Client: The target is late blight resistance protein-like protein R1A-3, from Forsythieae: MSPNTALVSLFIFDSVLDDLMHLINNNSDRIVDVNDQIVMLHEELMLLGSSVTDIAVQQEAGHEDILIRAVDIAYEVEYVINSFPPVWYLTLRLPQLIEKIQLIRMSILEIKNKIYVAGVPRTFKISR

The starting design is a 64-residue minibinder: SGLEAFEEALEEAKEELKEAEGDEEEAKKLRERIEYLKKLIPRDKEYEKAKEARRKAQSGSSSQ

Modelled complex:
């Protein structure tokens, strides 16, 4: 088996997003103090997965580092939320994960703006 | 760094547990934290190994 590891990244995002929803839905009383952060992490990770897909579909070589970093973050999220994490651990790790995702999304947005320069976008976004 | 921070947290929790004599609520919280850290440290090592293996596989398929 020798699938493109960048292509495999699409499946890790779906898996982690499902696990985040499971955490939210089945642990709400236990995680009440960090619930907003977990919801934010889910939203940020969803946006990252979409951005990775856009780059993977429309990009030439030269962006592999950003794709690798995005995949690493998805695996790190899975690692943090797997095995019934206690709230004190989530309080420590959730801000770190959210920041990492936001930084990568900013880098990806910059790349997409360079590609986008000639068009008239219907989804034009200013996130900088 | 992350592994070293977890190992330091484990040792600090053990020291705090010694000082929690007579406070069973705090001692219970510290014992639970210690038990989770003991599980977390070997998981962190396995996570880092898996990350390195992915990086090597990705590097082999990237044009650098």
């Amino acid at each position: 088996m020798s699938p493109n590891t960048a292509l495999v990244s699409l499946f890790i995002f779906d898996s982690v997003l499902d696990d985040l929803m499971h955490l939210i839905n089945n642990n709400s009383d236990r995680i009440v103090d960090v619930n907003d952060q977990i919801v934010m992490l889910h939203e940020e990770l969803m946006l990252l997965g979409s951005s990775v897909t856009d780059i993977a579909v429309q990009q030439e070589a030269g962006h592999e580092d950003i794709l690798i970093r995005a995949v690493d973050i998805a695996y790190e999220v899975e690692y943090v939320i797997n095995s019934f994490p206690p709230v004190w651990y989530l309080t420590l790790r959730l801000p770190q994960l959210i920041e990492k995702i936001q930084l990568i999304r900013m880098s990806i947005l910059e790349i997409k703006n360079k590609i986008y320069v000639a068009g008239v976008p219907r989804t034009f976004k200013i996130s900088r | 760094s992350g592994l070293e921070a977890f190992e330091e947290a484990l040792e600090e929790a053990k020291e705090e547990l010694k000082e929690a004599e007579g406070d069973e609520e705090e001692a219970k919280k510290l014992r639970e934290r210690i038990e989770y850290l003991k599980k977390l440290i070997p998981r962190d090592k396995e996570y880092e190994k898996a990350k390195e293996a992915r990086r090597k596989a990705q590097s082999g398929s990237s044009s650098q």

Consultant: All structures and outcomes here are computed predictions, and none has been confirmed by experiment.

Client: The first trial changes binder Glu35 to Ala, in the second helix, and Gly60 to Leu, in the tail. Neither steadily touches the target. What happens?

Consultant: It scores far below the starting design, which remains the baseline. No reliable pose emerges, and the contacts don't explain why.

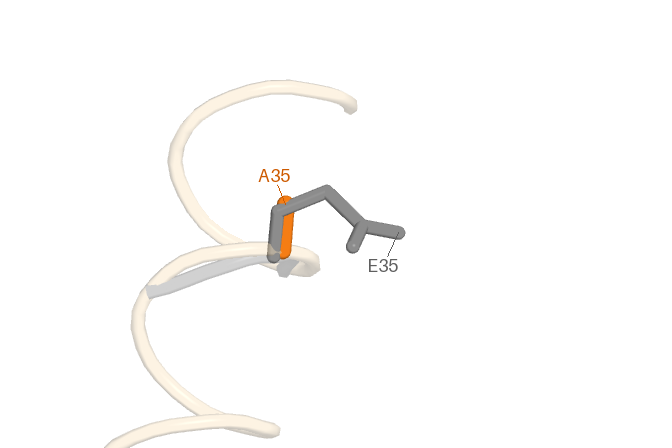
Glu35 to Ala on the earlier pose, with no target residue near enough to draw; close-ups show old side chains gray, new ones orange and target residues blue. Throughout, dashed lines are the polar contacts of just the one model drawn; some don't hold up in repeat predictions, and the text doesn't count them.

Client: What about Arg43 to Gly with Gln58 to Lys? Arg43 hydrogen-bonds to target Ser83 and the Tyr79 backbone, while Gln58 rests against target Ile68.

Consultant: The modelled interface deteriorates, and the binder's placement becomes uncertain. Glycine removes the bonding side chain and may loosen the helix, though the lysine could also contribute.

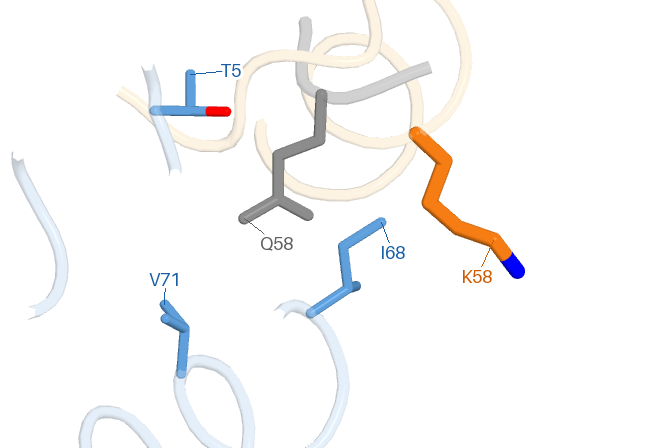
Gln58 to Lys on the earlier pose, near target Thr5, Ile68 and Val71.

Client: Next are Arg33 to Gln and Tyr36 to Ala. Both old residues touch target Trp88, and Tyr36 also covers Pro85, Pro86 and Tyr89.

Consultant: The pair is computed to be strongly unfavorable, with no dependable pose. Alanine probably cannot replace a broad ring against that patch of prolines and aromatics, but its effect isn't isolated.

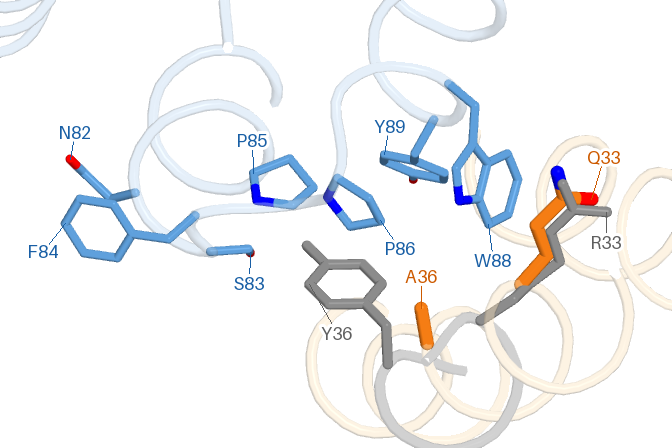
Tyr36 to Ala and Arg33 to Gln, with target Pro85, Pro86, Trp88 and Tyr89.

Client: And Tyr47 to Thr with Ser61 to Asn? Tyr47 lies against target Tyr75, Glu76 and Tyr79; Ser61, in the tail, has no lasting partner.

Consultant: That scores far below the baseline. The pose is unresolved, perhaps because threonine is too short to span the target helix as tyrosine does.

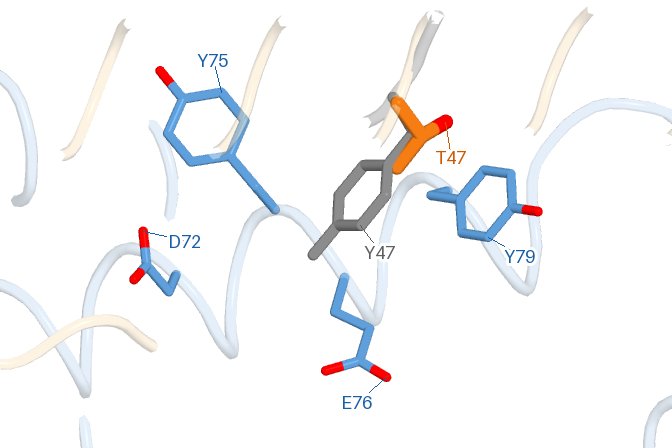
Tyr47 to Thr on the earlier pose, with target Asp72, Tyr75, Glu76 and Tyr79.

Client: Suppose Phe6 to Glu accompanies Ser61 to Asp. Phe6, in the first helix, leans on target Tyr89.

Consultant: The modelled interface improves, making this the baseline. Glu6 still touches Tyr89, now hydrogen-bonds to it, and forms a salt bridge with target Arg93. The pose shifts, and binder Arg43 trades its bond to Ser83 for another to Tyr79. Asp61 finds no partner, so the likelier cause is an acid suiting a hydroxyl and a positive charge that phenylalanine cannot bond with.

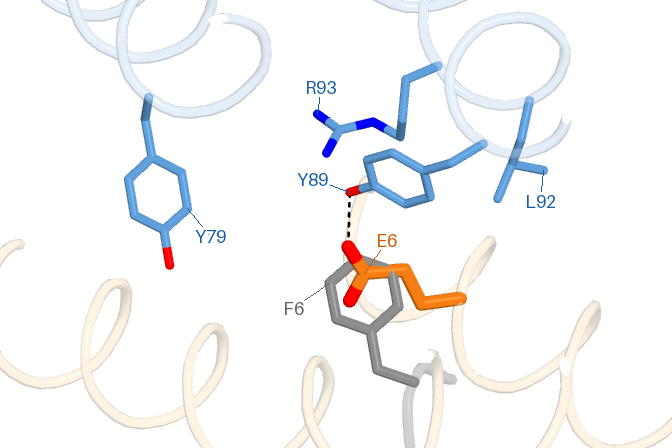
Phe6 to Glu, with target Tyr79, Tyr89, Leu92 and Arg93.

Client: Then comes Ala5 to Leu with Glu48 to Asp. Ala5 touches target Leu92, and Glu48 has no steady contact.

Consultant: This scores far above the baseline and replaces it. Leu5 reaches target Gln96 as well as Leu92, while Asp48 stays unengaged. The larger hydrophobic side chain plausibly fills space that alanine leaves open.

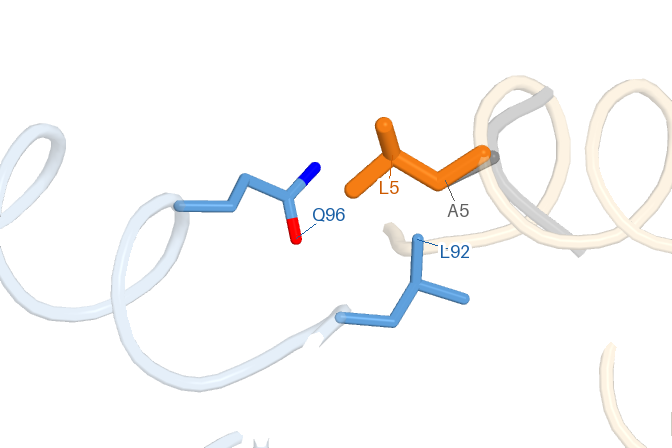
Ala5 to Leu, with target Leu92 and Gln96.

Client: How do Glu6 to Gln and Arg43 to Lys fare? In this baseline, Glu6 bonds to target Tyr89, and Arg43 only grazes Tyr79 and Ser83.

Consultant: The modelled interface deteriorates sharply. Gln6 keeps the Tyr89 hydrogen bond, and Lys43 bonds to Tyr79 through backbone. Losing the negative charge near target Arg93 may matter, although the listed contacts show no clear loss.

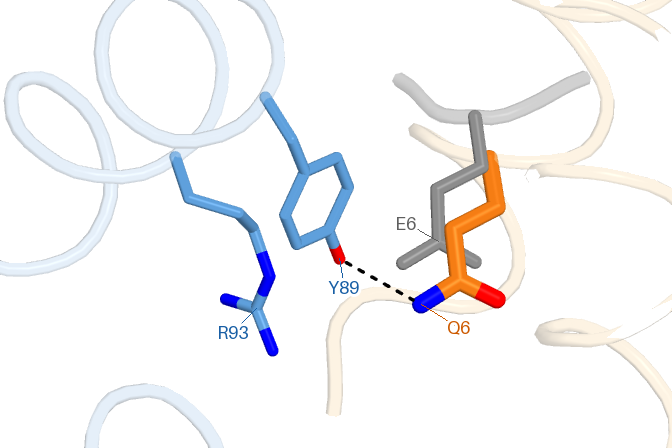
Glu6 to Gln, with target Tyr89 and Arg93.

Client: Take Tyr36 to Trp with Arg43 to Phe. Tyr36 currently meets target Pro86, Trp88 and Tyr89, and Arg43 makes only glancing contact.

Consultant: It scores far below the baseline. Trp36 picks up Pro85 but loses Tyr89, and Phe43 just brushes Tyr79. The larger ring may fit this patch less well, or the arginine may be missed.

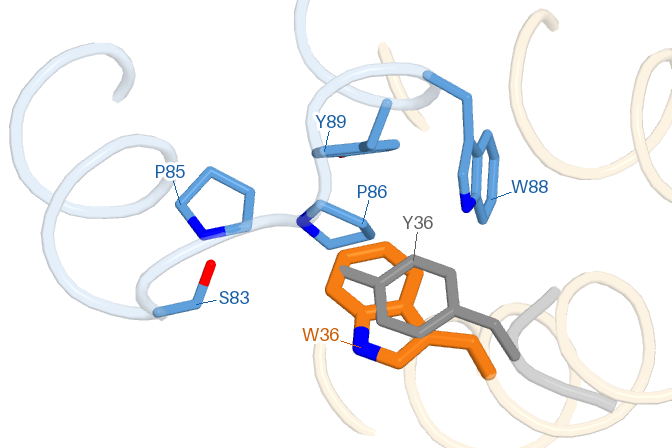
Tyr36 to Trp, with target Ser83, Pro85, Pro86, Trp88 and Tyr89.

Client: What of Arg33 to Ile and Asp44 to Trp? Arg33 lies along target Trp88, and Asp44 touches and hydrogen-bonds to target Tyr79.

Consultant: Together they are computed to be strongly unfavorable. Ile33 retains Trp88. Trp44 spreads across target Glu76, Tyr79, Val80 and Arg93 and bonds to Tyr89, but the hydrogen bonds from position 44 to Tyr79 and from binder Ser1 to Gln96 disappear. Its bulk may disturb the fit despite the added contact.

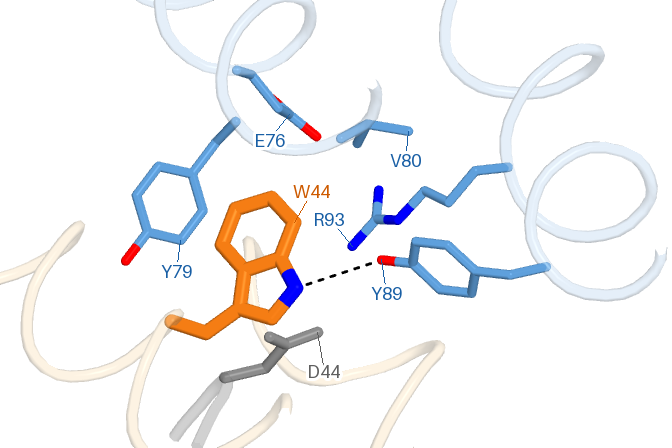
Asp44 to Trp, with target Glu76, Tyr79, Val80, Tyr89 and Arg93.

Client: Now Leu37 to Arg with Asp44 to Ser. Leu37 sits against target Trp88, and Asp44 against Tyr79.

Consultant: The variant scores far below the baseline. It adopts a different pose, with Arg37 bonding to target Thr5, pairing with Glu64 and touching Ile68, and Ser44 meeting Tyr75. A charge replacing leucine may dislodge the binder from the aromatic patch.

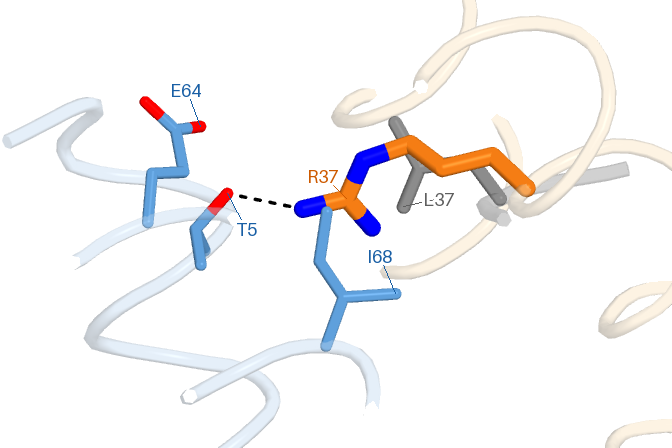
Leu37 to Arg, with the old binder laid onto the new pose near target Thr5, Glu64 and Ile68.

Client: And Glu6 to Met with Asp44 to Phe? These acids hydrogen-bond to target Tyr89 and Tyr79, respectively.

Consultant: The modelled interface deteriorates greatly, leaving no trustworthy pose. Neither hydrophobic replacement offers a comparable bond to a tyrosine hydroxyl, and phenylalanine may also crowd the site.

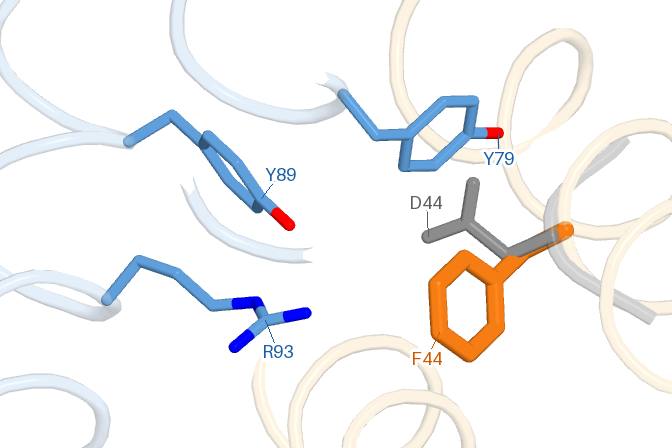
Asp44 to Phe on the earlier pose, with target Tyr79, Tyr89 and Arg93.

Client: Consider Arg33 to Met, at target Trp88, with Asp44 to Tyr, at target Tyr79.

Consultant: This is computed to be strongly unfavorable. Both keep their neighbors, but Tyr44 lacks the hydrogen bond. Binder Tyr47 and Arg54 gain target Tyr75, while Ser1 and Leu5 lose Gln96. Every aromatic tried at 44 accompanies a large drop, suggesting limited room.

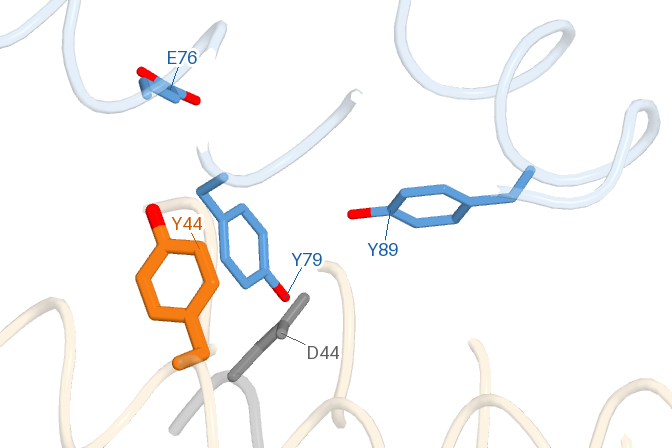
Asp44 to Tyr, with target Glu76, Tyr79 and Tyr89.

Client: What follows from Glu6 to Ile with Arg43 to Val? Glu6 bonds to target Tyr89, while Arg43 skims Tyr79 and Ser83.

Consultant: The design scores far below the baseline and cannot be placed reliably. Isoleucine removes the acid, and both new residues branch close to the backbone, which tends to suit helices poorly.

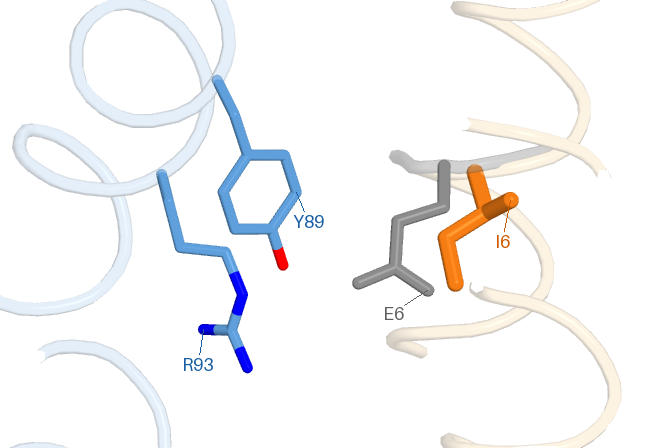
Glu6 to Ile on the earlier pose, with target Tyr89 and Arg93.

Client: Next, Gly2 to Asn with Tyr47 to Phe. Gly2 lightly touches target Glu76, Arg93 and Gln96, and Tyr47 rests on Tyr79.

Consultant: There the modelled interface deteriorates steeply. Asn2 makes similarly faint contact, extending to target Lys100, and Phe47 keeps Tyr79. These small differences don't account for the drop.

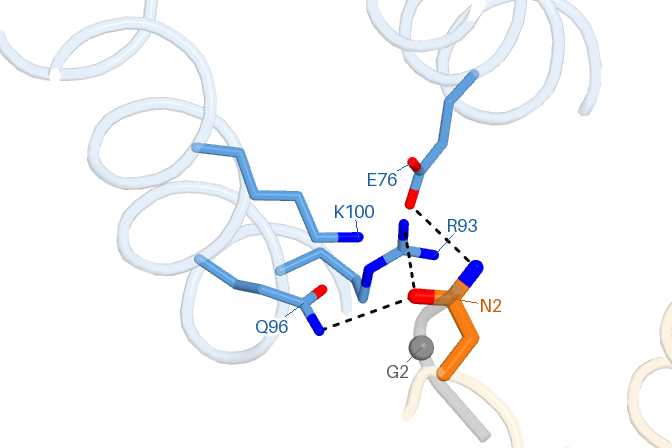
Gly2 to Asn, with target Glu76, Arg93, Gln96 and Lys100.

Client: How about Leu5 to Met with Arg33 to Ala? Leu5 contacts target Leu92 and Gln96, and Arg33 contacts Trp88.

Consultant: It scores below the baseline. Met5 adds target Tyr89 and Arg93, and Ala33 still touches Trp88, but binder Ser1 loses its backbone bond to Gln96. Methionine's flexibility or alanine's smaller surface could be responsible.

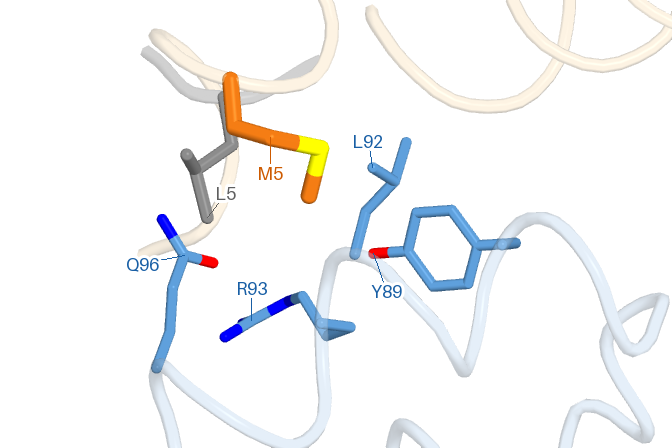
Leu5 to Met, with target Tyr89, Leu92, Arg93 and Gln96.

Client: Then Leu37 to Ser with Leu40 to Phe. These leucines lie against target Trp88 and Tyr89, respectively.

Consultant: The combination is computed to be strongly unfavorable, and no settled pose appears. Serine takes hydrophobic cover from Trp88, while phenylalanine may be too bulky beside Tyr89.

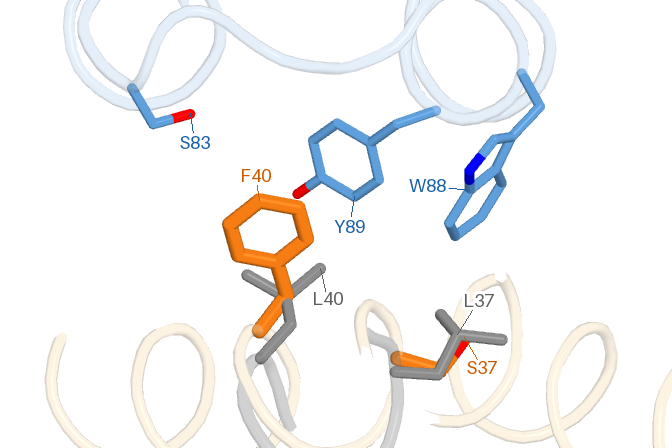
Leu40 to Phe and Leu37 to Ser, with target Ser83, Trp88 and Tyr89.

Client: What about Glu6 to Asp with Asp44 to Ala? Glu6 bonds to target Tyr89, and Asp44 to target Tyr79.

Consultant: The modelled interface improves, and this becomes the baseline. Asp6 hydrogen-bonds to both tyrosines and forms a salt bridge with Arg93, while Ala44 keeps touching Tyr79. Binder Leu37 gains Tyr89, Leu40 gains Tyr79, and Leu5 exchanges Leu92 for Arg93, though Ser1 loses its Gln96 bond. Asp6 seems to take over the bond to Tyr79, with alanine allowing a close fit. Neither mutation can be credited alone.

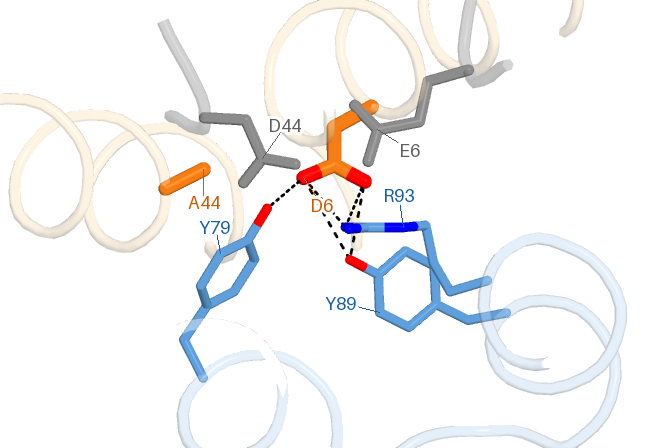
Glu6 to Asp and Asp44 to Ala, with target Tyr79, Tyr89 and Arg93.

Client: Suppose Leu40 to Glu joins Gly60 to Leu. Leu40 touches target Tyr79 and Tyr89, while Gly60 has no steady partner.

Consultant: That scores below the baseline. Leu60 stays unengaged. Glu40 hydrogen-bonds to both tyrosines, but binder Asp6 loses its links to Tyr79 and Arg93, and Arg43 loses a salt bridge with target Glu78. The new acid may compete with Asp6.

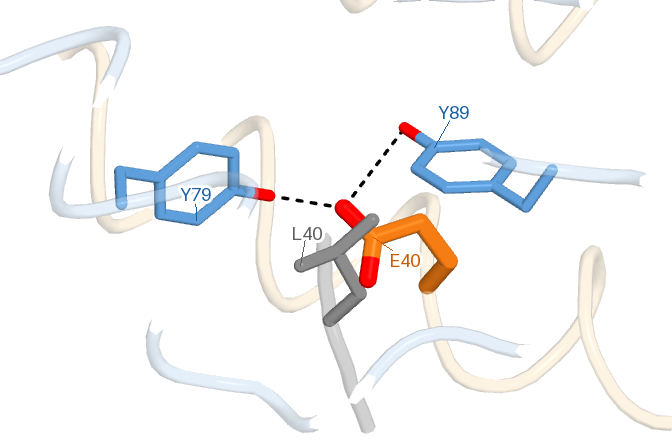
Leu40 to Glu, with target Tyr79 and Tyr89.

Client: And Gly2 to Asp with Leu5 to Gln? Gly2 grazes the target around Glu76 and Arg93, and Leu5 rests against Arg93 and Gln96.

Consultant: The pair is computed to be unfavorable. Asp2 forms a salt bridge with Arg93 but sits near the like-charged Glu76. Gln5 bonds to Gln96, and binder Arg43 again loses Glu78. Repulsion and reduced hydrophobic contact may outweigh the new bonds.

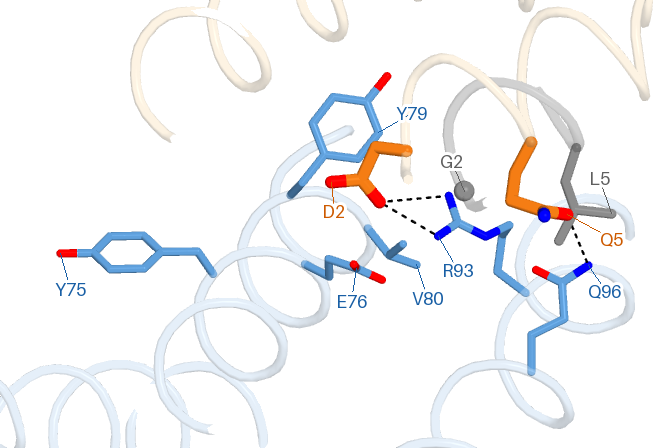
Gly2 to Asp and Leu5 to Gln, with target Glu76, Tyr79, Arg93 and Gln96.

Client: Which design is best overall?

Consultant: The one carrying Ala5 to Leu, Phe6 to Asp, Asp44 to Ala, Glu48 to Asp and Ser61 to Asp. It scores far above the start, with a confidently predicted interface: SGLELDEEALEEAKEELKEAEGDEEEAKKLRERIEYLKKLIPRAKEYDKAKEARRKAQSGDSSQ

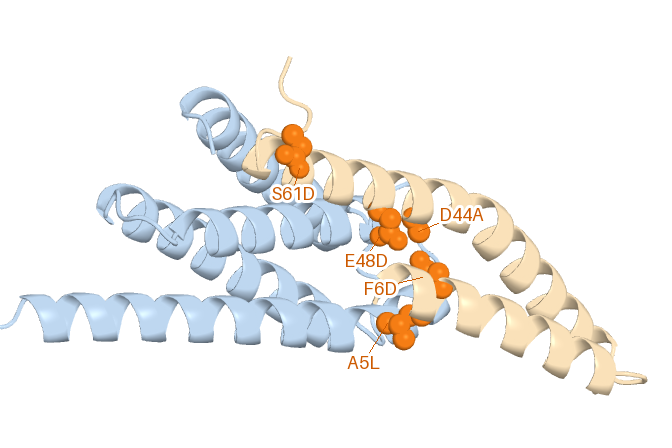
The final complex, with the target pale blue, the binder pale orange and changed side chains as orange spheres.

Client: What does this target want from a binder?

Consultant: The predictions favor an acid at binder position 6, with aspartate linking target Tyr79, Tyr89 and Arg93. Beside it, they favor leucine at 5, against Arg93 and Gln96, and alanine at 44 when paired with Asp6.

On the binder's second helix, they favor keeping Arg33, Tyr36, Leu37 and Leu40 over the target's ring-rich surface of Tyr79, Pro85, Pro86, Trp88 and Tyr89. Arg43 pairs with target Glu78, and Tyr47 spans Asp72 to Tyr79. Farther along, binder Lys51, Arg54 and Arg55 surround target Asp72, although no trial varies them.

The predictions disfavor aromatics at 44, uncharged residues at 6, polar replacements for the interface leucines, shrinking the tyrosines at 36 and 47, and an acid near target Glu76. Because every trial pairs mutations, each preference is an inference, and extra contacts alone do not ensure stronger predicted binding.